Pairing a minibinder with the strand edge of a CsgH-like protein

The edge of a β-sheet poses a particular chemical problem. Its backbone offers hydrogen bonds to almost any strand that lines up with it, while its side chains mix greasy, polar and charged groups that a partner must accommodate at close range. Here the edge belongs to a CsgH-like domain-containing protein from Burkholderia, and the partner is a minibinder of 81 residues. Structures and outcomes alike are computed, so a model's judgement of the interface, not an experiment, settles each comparison.

Target sequence: MVGIHDLNAYFDIAASAGGVNIVPHVQAAAPVDVSYSLRITKTGGAGSASLTRSGESRLAGGEDRPLATMRLSVDSGDICKATLVLHVNGEHAEYSVDCNPQRASN

Starting binder: LRGLRVVFRAEPEVRRYFEQYSNDELSRLFKALFARFGIADGELAPGEKQEFQIAMPDEQGRIVHMTFTIVPDPDSEIVFQ

Folding the sequences together gives this model.
Amino acid sequence: MVGIHDLNAYFDIAASAGGVNIVPHVQAAAPVDVSYSLRITKTGGAGSASLTRSGESRLAGGEDRPLATMRLSVDSGDICKATLVLHVNGEHAEYSVDCNPQRASN
Amino acid sequence: LRGLRVVFRAEPEVRRYFEQYSNDELSRLFKALFARFGIADGELAPGEKQEFQIAMPDEQGRIVHMTFTIVPDPDSEIVFQ
Repeated sequence: MVGIHDLNAYFDIAASAGGVNIVPHVQAAAPVDVSYSLRITKTGGAGSASLTRSGESRLAGGEDRPLATMRLSVDSGDICKATLVLHVNGEHAEYSVDCNPQRASN
Repeated sequence: LRGLRVVFRAEPEVRRYFEQYSNDELSRLFKALFARFGIADGELAPGEKQEFQIAMPDEQGRIVHMTFTIVPDPDSEIVFQ
């Protein structure tokens, strides 16, 4: 039985014109059904927004699969956080990342 | 908003402001609002849903809250809650 520790998950965060593309990826060693919830929060001068996309996906073993593609505008002063929650076979894990590439420490 | 069902929820005054518009006008207004936050043109897969919550100031500086629940729907509809 595939458990949460048998999954590899990561975010692909890419800057784009005036914004960011956020793509959570997941890979499992064997076929498994997962439930996901991706929440993005942005706080900035225009106000705040919360964007949640959820669904279920059947992973084919060995395949690196994008779960969703999210795009939003971000300015250099915005705070952007992406949080992915995965559920598989009664287990769950949470992954978070800063999604504002324009807020680089450099 | 083709191929999507959008359920809009807001305080009654905000809801009434948007209820004055036709579905074509609402589609353009909501697309412009989504574009302000950079929501991609990507399609929702069957069985996916998306919720979009906004808190932003109005012209008087009052914070208004709007919630959009978005699911795939071949009938393409905007519904006020």

At the start, the binder's second strand pairs with the target strand running from Ser48 to Ser54. Its second helix and the following loop reach toward target Arg71, Leu72 and Ser73. Each variant is made from, and compared with, the best design so far, called the template.

The first variant carries p.Arg36Thr in the binder's second helix, where arginine only grazes target Ala46 and Ser73. Swapped into the template, it does not appreciably alter predicted binding. Threonine keeps a faint contact with Ser73, suggesting that the long, charged side chain contributes little. The template keeps Arg36.

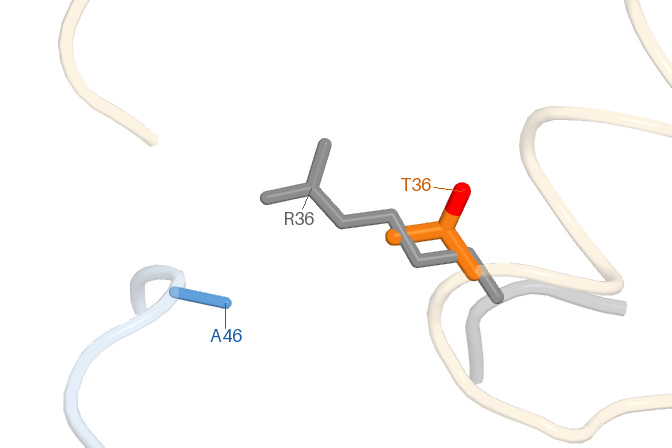
The site of p.Arg36Thr, with the old side chain in gray, the new one in orange and target Ala46 in blue. The close-ups each come from a single predicted structure, whose polar contacts are dashed; the text counts only contacts that most of the models share.

In the pairing strand, p.Lys49Gln replaces a lysine whose backbone hydrogen-bonds to that of target Ser54. Against the template, the variant is predicted to bind about equally well. The bond persists, as it needs no particular side chain, and the backbone of binder Phe37 gains a bond to target Ser73. Lys49 stays.

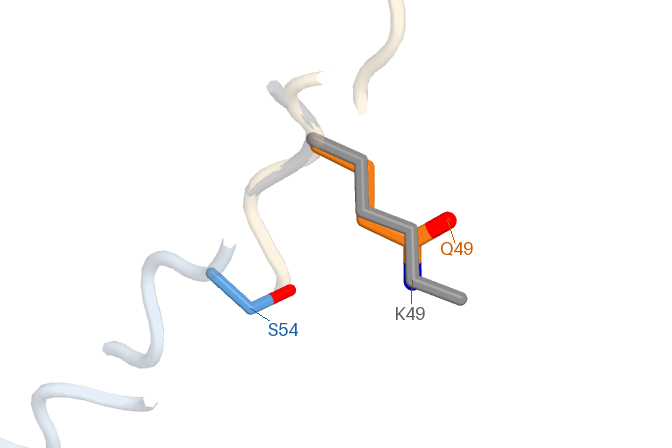
The replacement p.Lys49Gln beside target Ser54.

The replacement p.Phe37Ile removes a helix residue that rests against target Ala49 and shares a backbone hydrogen bond with Ser73. Its computed effect on binding is neutral. Isoleucine loses those contacts but bonds through its backbone to target Lys42, which may compensate. Phe37 is retained.

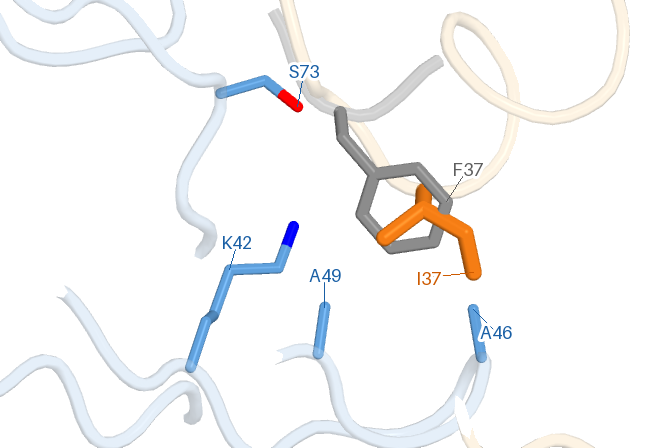
The replacement p.Phe37Ile among target Lys42, Ala46, Ala49 and Ser73.

Next, p.Gln53Arg changes a strand residue paired through its backbone with target Ser50. In this binder, it boosts predicted binding and is carried forward. The pairing remains, and the backbone of binder Phe37 gains a bond to target Ser73, but that bond also appears with the neutral p.Lys49Gln. The new arginine even sits near a like charge, target Arg39, so the contacts do not explain the gain.

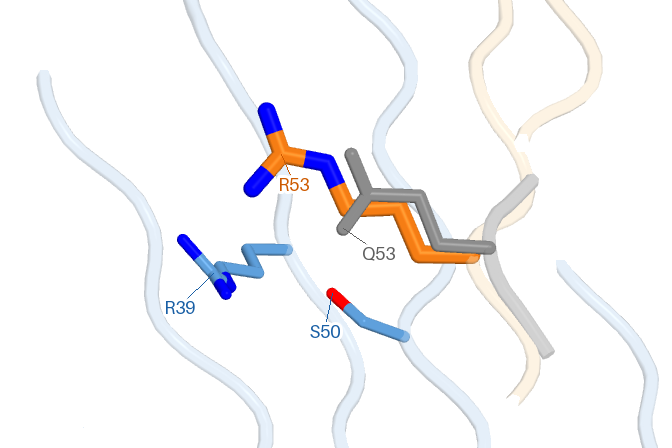
The replacement p.Gln53Arg with target Arg39 and Ser50.

On the same strand, p.Gln50Trp replaces a glutamine that hydrogen-bonds to target Arg53. Placed in the template, it impairs modelled binding and is set aside. Tryptophan lies against target Leu51 and Arg53 but forfeits the hydrogen bond. Added bulk seems a poor substitute for a polar partner to that arginine.

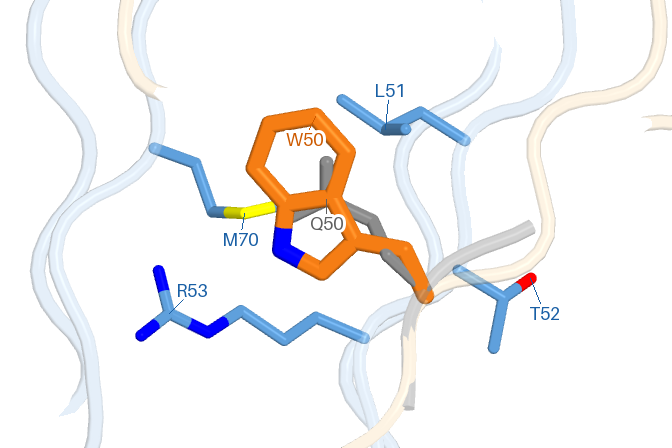
The replacement p.Gln50Trp near target Leu51, Thr52, Arg53 and Met70.

Farther along the strand, p.Met56Ser shortens a residue that brushes target Ala46 and Gly47. It is predicted to leave binding much as it was. Serine hydrogen-bonds to the Ala46 backbone, while binder Phe37 loses its recently added bond to target Ser73, perhaps an even trade. Met56 stays.

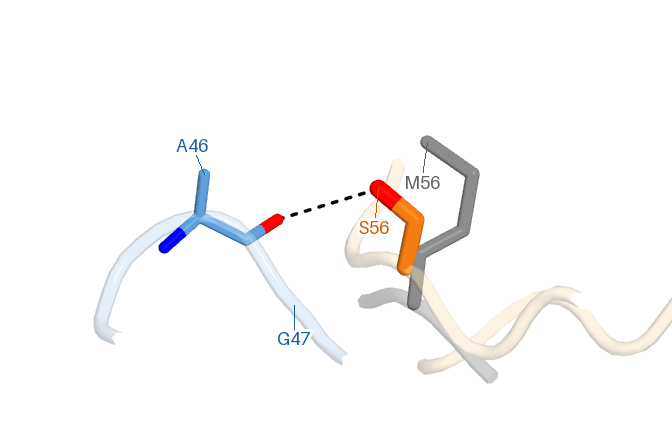
The replacement p.Met56Ser beside target Ala46 and Gly47.

With p.Phe37Pro, proline takes the place of the helix residue that touches target Ala49 and bonds through its backbone to Ser73. The predicted effect is negative, and the template stands. Proline only skims target Arg71 and Leu72 in a shifted pose, where binder Asp41 forms a salt bridge with Arg71 and binder Phe52 meets Ala49. Lacking both an aromatic ring and a backbone amide hydrogen, proline probably cannot sustain the original arrangement.

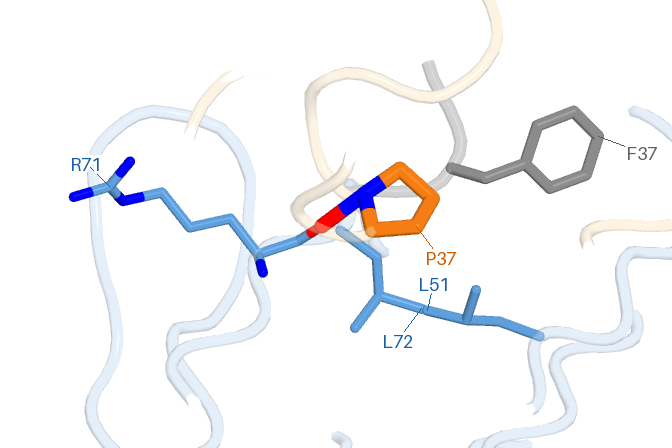
The replacement p.Phe37Pro with target Leu51, Arg71 and Leu72, the old binder overlaid on the new pose.

The replacement p.Gln50Glu puts an acid in place of the strand amide that hydrogen-bonds to target Arg53. In this binder, it is expected to strengthen binding, and it joins the template. Glutamate forms a salt bridge with that arginine and leans on target Leu51. Read alongside the tryptophan variant, this suggests that complementary charge matters more here than size.

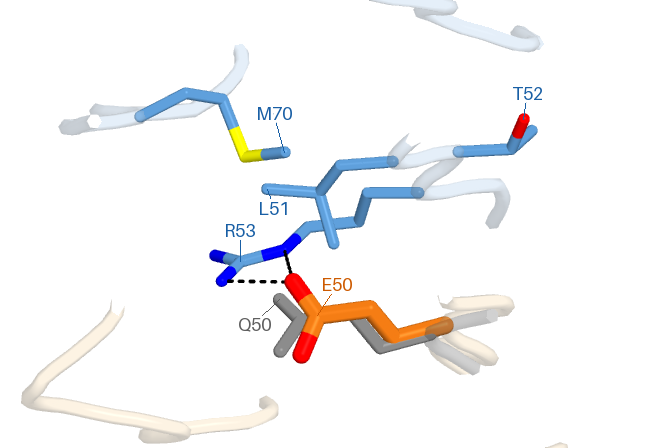
The replacement p.Gln50Glu near target Leu51, Thr52, Arg53 and Met70.

The next variant combines p.Glu51Val with p.Arg53Gln, which restores the binder's original glutamine. The outgoing residues pair through their backbones with target Thr52 and Ser50, respectively. Swapped in together, the replacements boost predicted binding, and both are kept. The backbone bonds are unchanged. Valine's preference for β-strands may steady the pairing, but this comparison cannot assign the gain to either replacement.

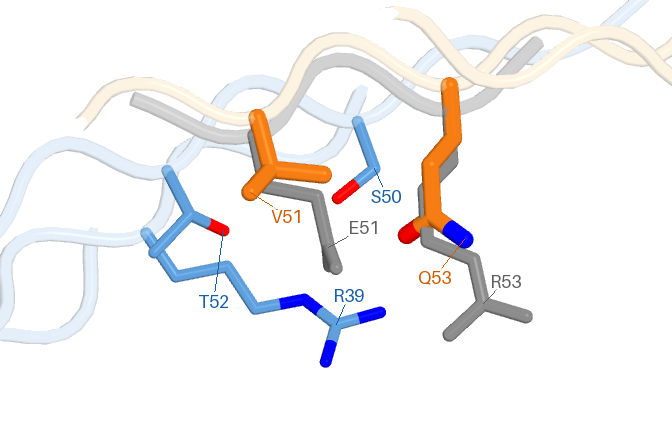
The replacements p.Glu51Val and p.Arg53Gln with target Arg39, Ser50 and Thr52.

Back in the helix, p.Phe37Leu replaces the residue that still contacts target Ala49 and Ser73. Against the template, it is predicted to make a poorer binder, so Phe37 stays. Leucine trades those contacts for a bond from its backbone to target Lys42. Binder Gly38 gains a backbone bond with Ser73, and binder Glu50 slips off target Leu51. Isoleucine makes a similar trade without penalty in an earlier template, so losing the ring is not a full explanation; side-chain shape or the surrounding sequence may matter.

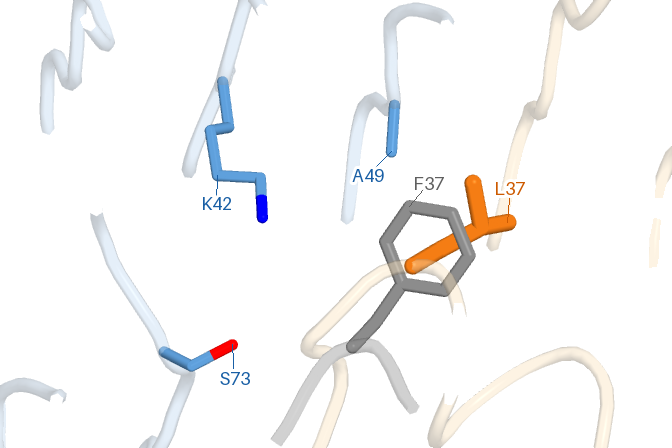
The replacement p.Phe37Leu among target Lys42, Ala49 and Ser73.

In the binder's loop, p.Gly38Ala comes with p.Leu44Lys. The glycine lightly touches target Arg71, Leu72 and Ser73, and the leucine rests against target Arg53. The computed effect on binding is strongly negative, and neither is kept. Alanine presses against target Lys42 and Ser73, and binder Phe37 loses its bonds to Ser73, while lysine brings a positive charge close to target Arg53. New contacts from binder Ala40, Phe52 and Gln53 do not make up the difference. Crowding and repulsion are both plausible causes, and they cannot be separated here.

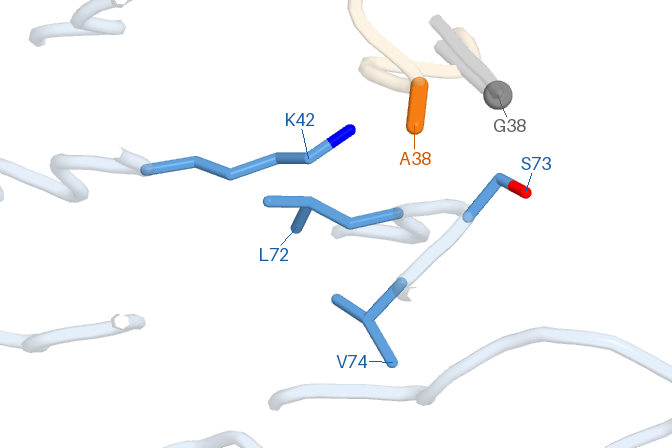
The replacement p.Gly38Ala with target Lys42, Leu72, Ser73 and Val74.

The replacement p.Val51Thr exchanges a methyl group for a hydroxyl on the strand residue paired with target Thr52. In this binder, it reduces predicted binding, so Val51 remains. The backbone bond survives, leaving no explanation in the contacts. Both side chains are β-branched, which hints that valine's nonpolar character matters beyond its strand preference.

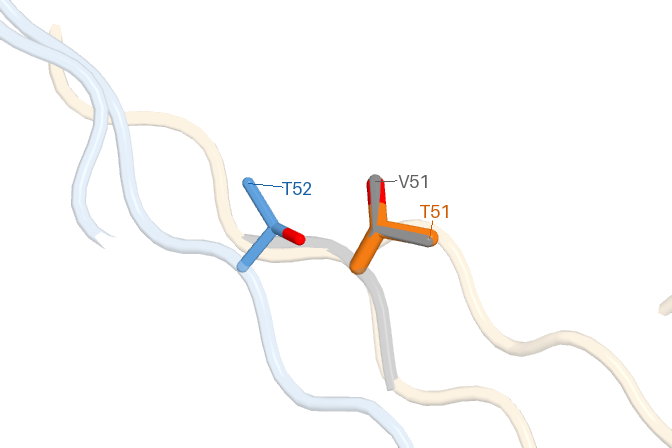
The replacement p.Val51Thr opposite target Thr52.

Another loop variant joins p.Ile39Gln and p.Glu48Asp. The isoleucine sits against target Leu51, while the glutamate hydrogen-bonds to target Tyr36 and lies along Arg53. Introduced into the template, the pair impairs modelled binding and is dropped. Glutamine engages target Arg71 instead of Leu51, and the shorter aspartate loses the Tyr36 bond. The loop also picks up target Thr69 and Met70 as binder Phe37 releases Ser73. The lost nonpolar contact, the shorter reach or both could be responsible.

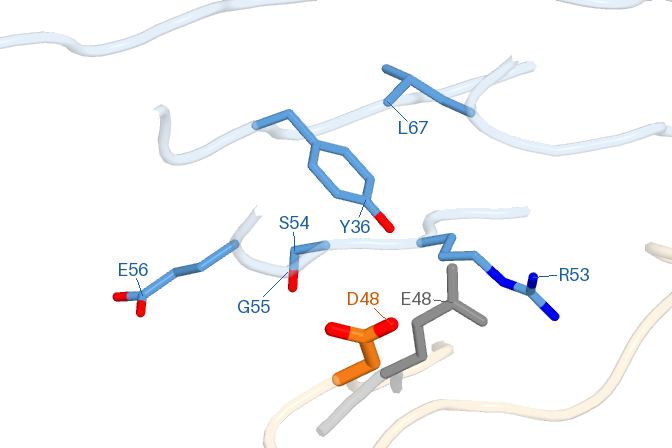
The replacement p.Glu48Asp near target Tyr36, Arg53, Ser54, Gly55, Glu56 and Leu67.

In the strand, p.Phe52Val accompanies p.Ile54Leu. The phenylalanine contacts target Leu51, and the isoleucine hardly reaches target Ser48 and Ala49. Together they are predicted to yield a better binder, which becomes the template. Valine makes only light contact with target Ser50 and Leu51, but leucine settles onto Ala49. Binder Phe37 gives up its bonds to target Ser73, bonds to Lys42 and spreads over Ala46 and Gly47, while binder Glu50 leaves Leu51. The nonpolar side chains may fit better as a group, though neither replacement is tested alone.

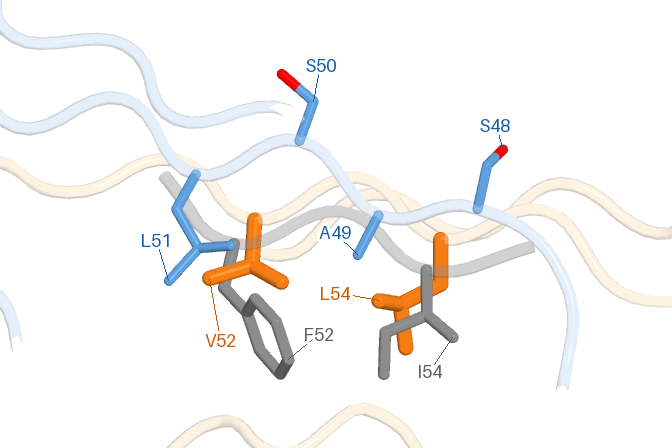
The replacements p.Phe52Val and p.Ile54Leu along target Ser48, Ala49, Ser50 and Leu51.

The replacement p.Phe37Asp changes the helix residue that now covers target Ala46 through Ala49 and bonds through its backbone to Lys42. Its predicted effect is negative, and Phe37 stays. Aspartate touches target Leu72 and hydrogen-bonds to Ser73 in a shifted pose. Its neighbours gain backbone bonds, but binder Ile39 leaves target Leu51 and binder Glu48 no longer lies along target Arg53. The new polar bonds apparently do not repay the lost packing.

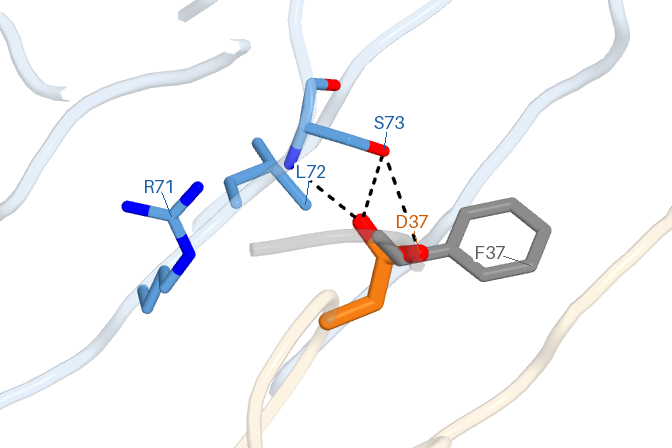
The replacement p.Phe37Asp with target Arg71, Leu72 and Ser73, the old binder overlaid on the new pose.

In the loop, p.Ala40His enlarges a residue that just grazes target Arg71. In this binder, it leaves expected binding about the same and is not adopted. Histidine meets target Leu72 and hydrogen-bonds to Ser73, but these contacts may only offset the cost of shedding water and fixing the side chain in place.

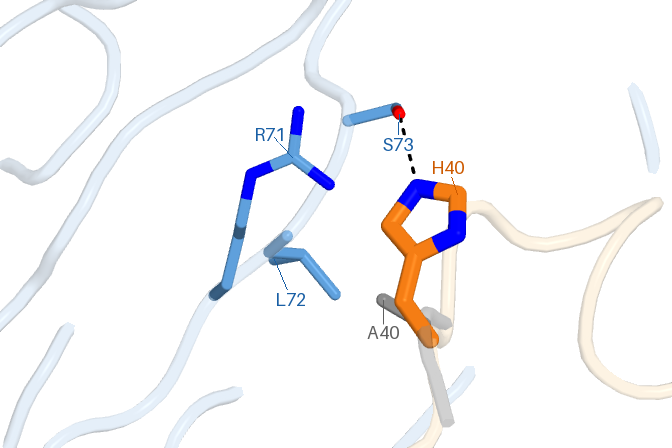
The replacement p.Ala40His beside target Arg71, Leu72 and Ser73.

The replacement p.Ala55Gly removes the methyl group from a strand residue paired with target Ser48. Swapped into the template, it makes no clear difference to computed binding. The backbone bond remains, so the methyl seems dispensable. The template keeps Ala55.

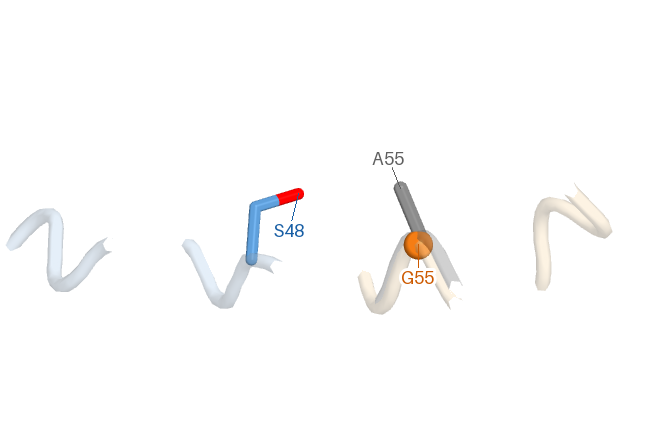
The replacement p.Ala55Gly opposite target Ser48.

The best design of the series differs from the start by p.Gln50Glu, p.Glu51Val, p.Phe52Val and p.Ile54Leu. It is predicted to bind far better than the starting binder, and its interface is modelled with confidence.

Final binder: LRGLRVVFRAEPEVRRYFEQYSNDELSRLFKALFARFGIADGELAPGEKEVVQLAMPDEQGRIVHMTFTIVPDPDSEIVFQ

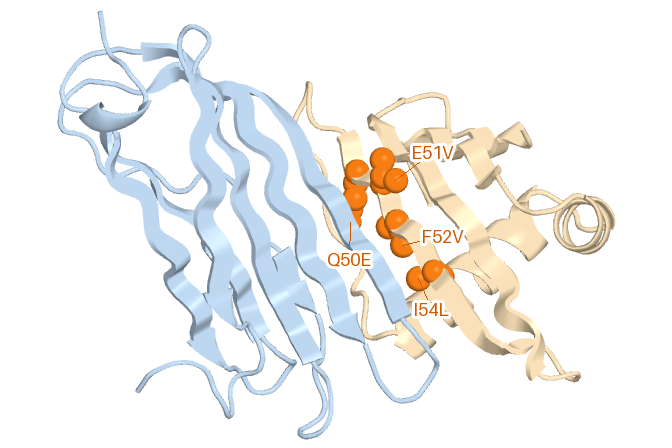
The whole final complex, with the target in pale blue, the binder in pale orange and the side chains that differ from the start as orange spheres.

For this target, the predictions favor a binder strand whose residues 49, 51, 53 and 55 pair through their backbones with target Ser54, Thr52, Ser50 and Ser48. Side chains can still matter along that row, with valine preferred over threonine at 51. Around target Arg53, they favor glutamate at binder position 50, supported by Leu44 and by Glu48, which also reaches target Tyr36. Over target Ala46 to Ala49 and Leu51, they favor nonpolar binder residues: Phe37, Ile39 and the combination of Val52 with Leu54. Binder positions 36, 40, 49, 55 and 56 tolerate the replacements tried, without predicted gain.

The predictions disfavor tryptophan at binder position 50 and proline, aspartate or leucine at 37. On the less direct evidence of paired replacements, they also argue against enlarging Gly38, placing a positive charge at 44, making position 39 polar or shortening Glu48.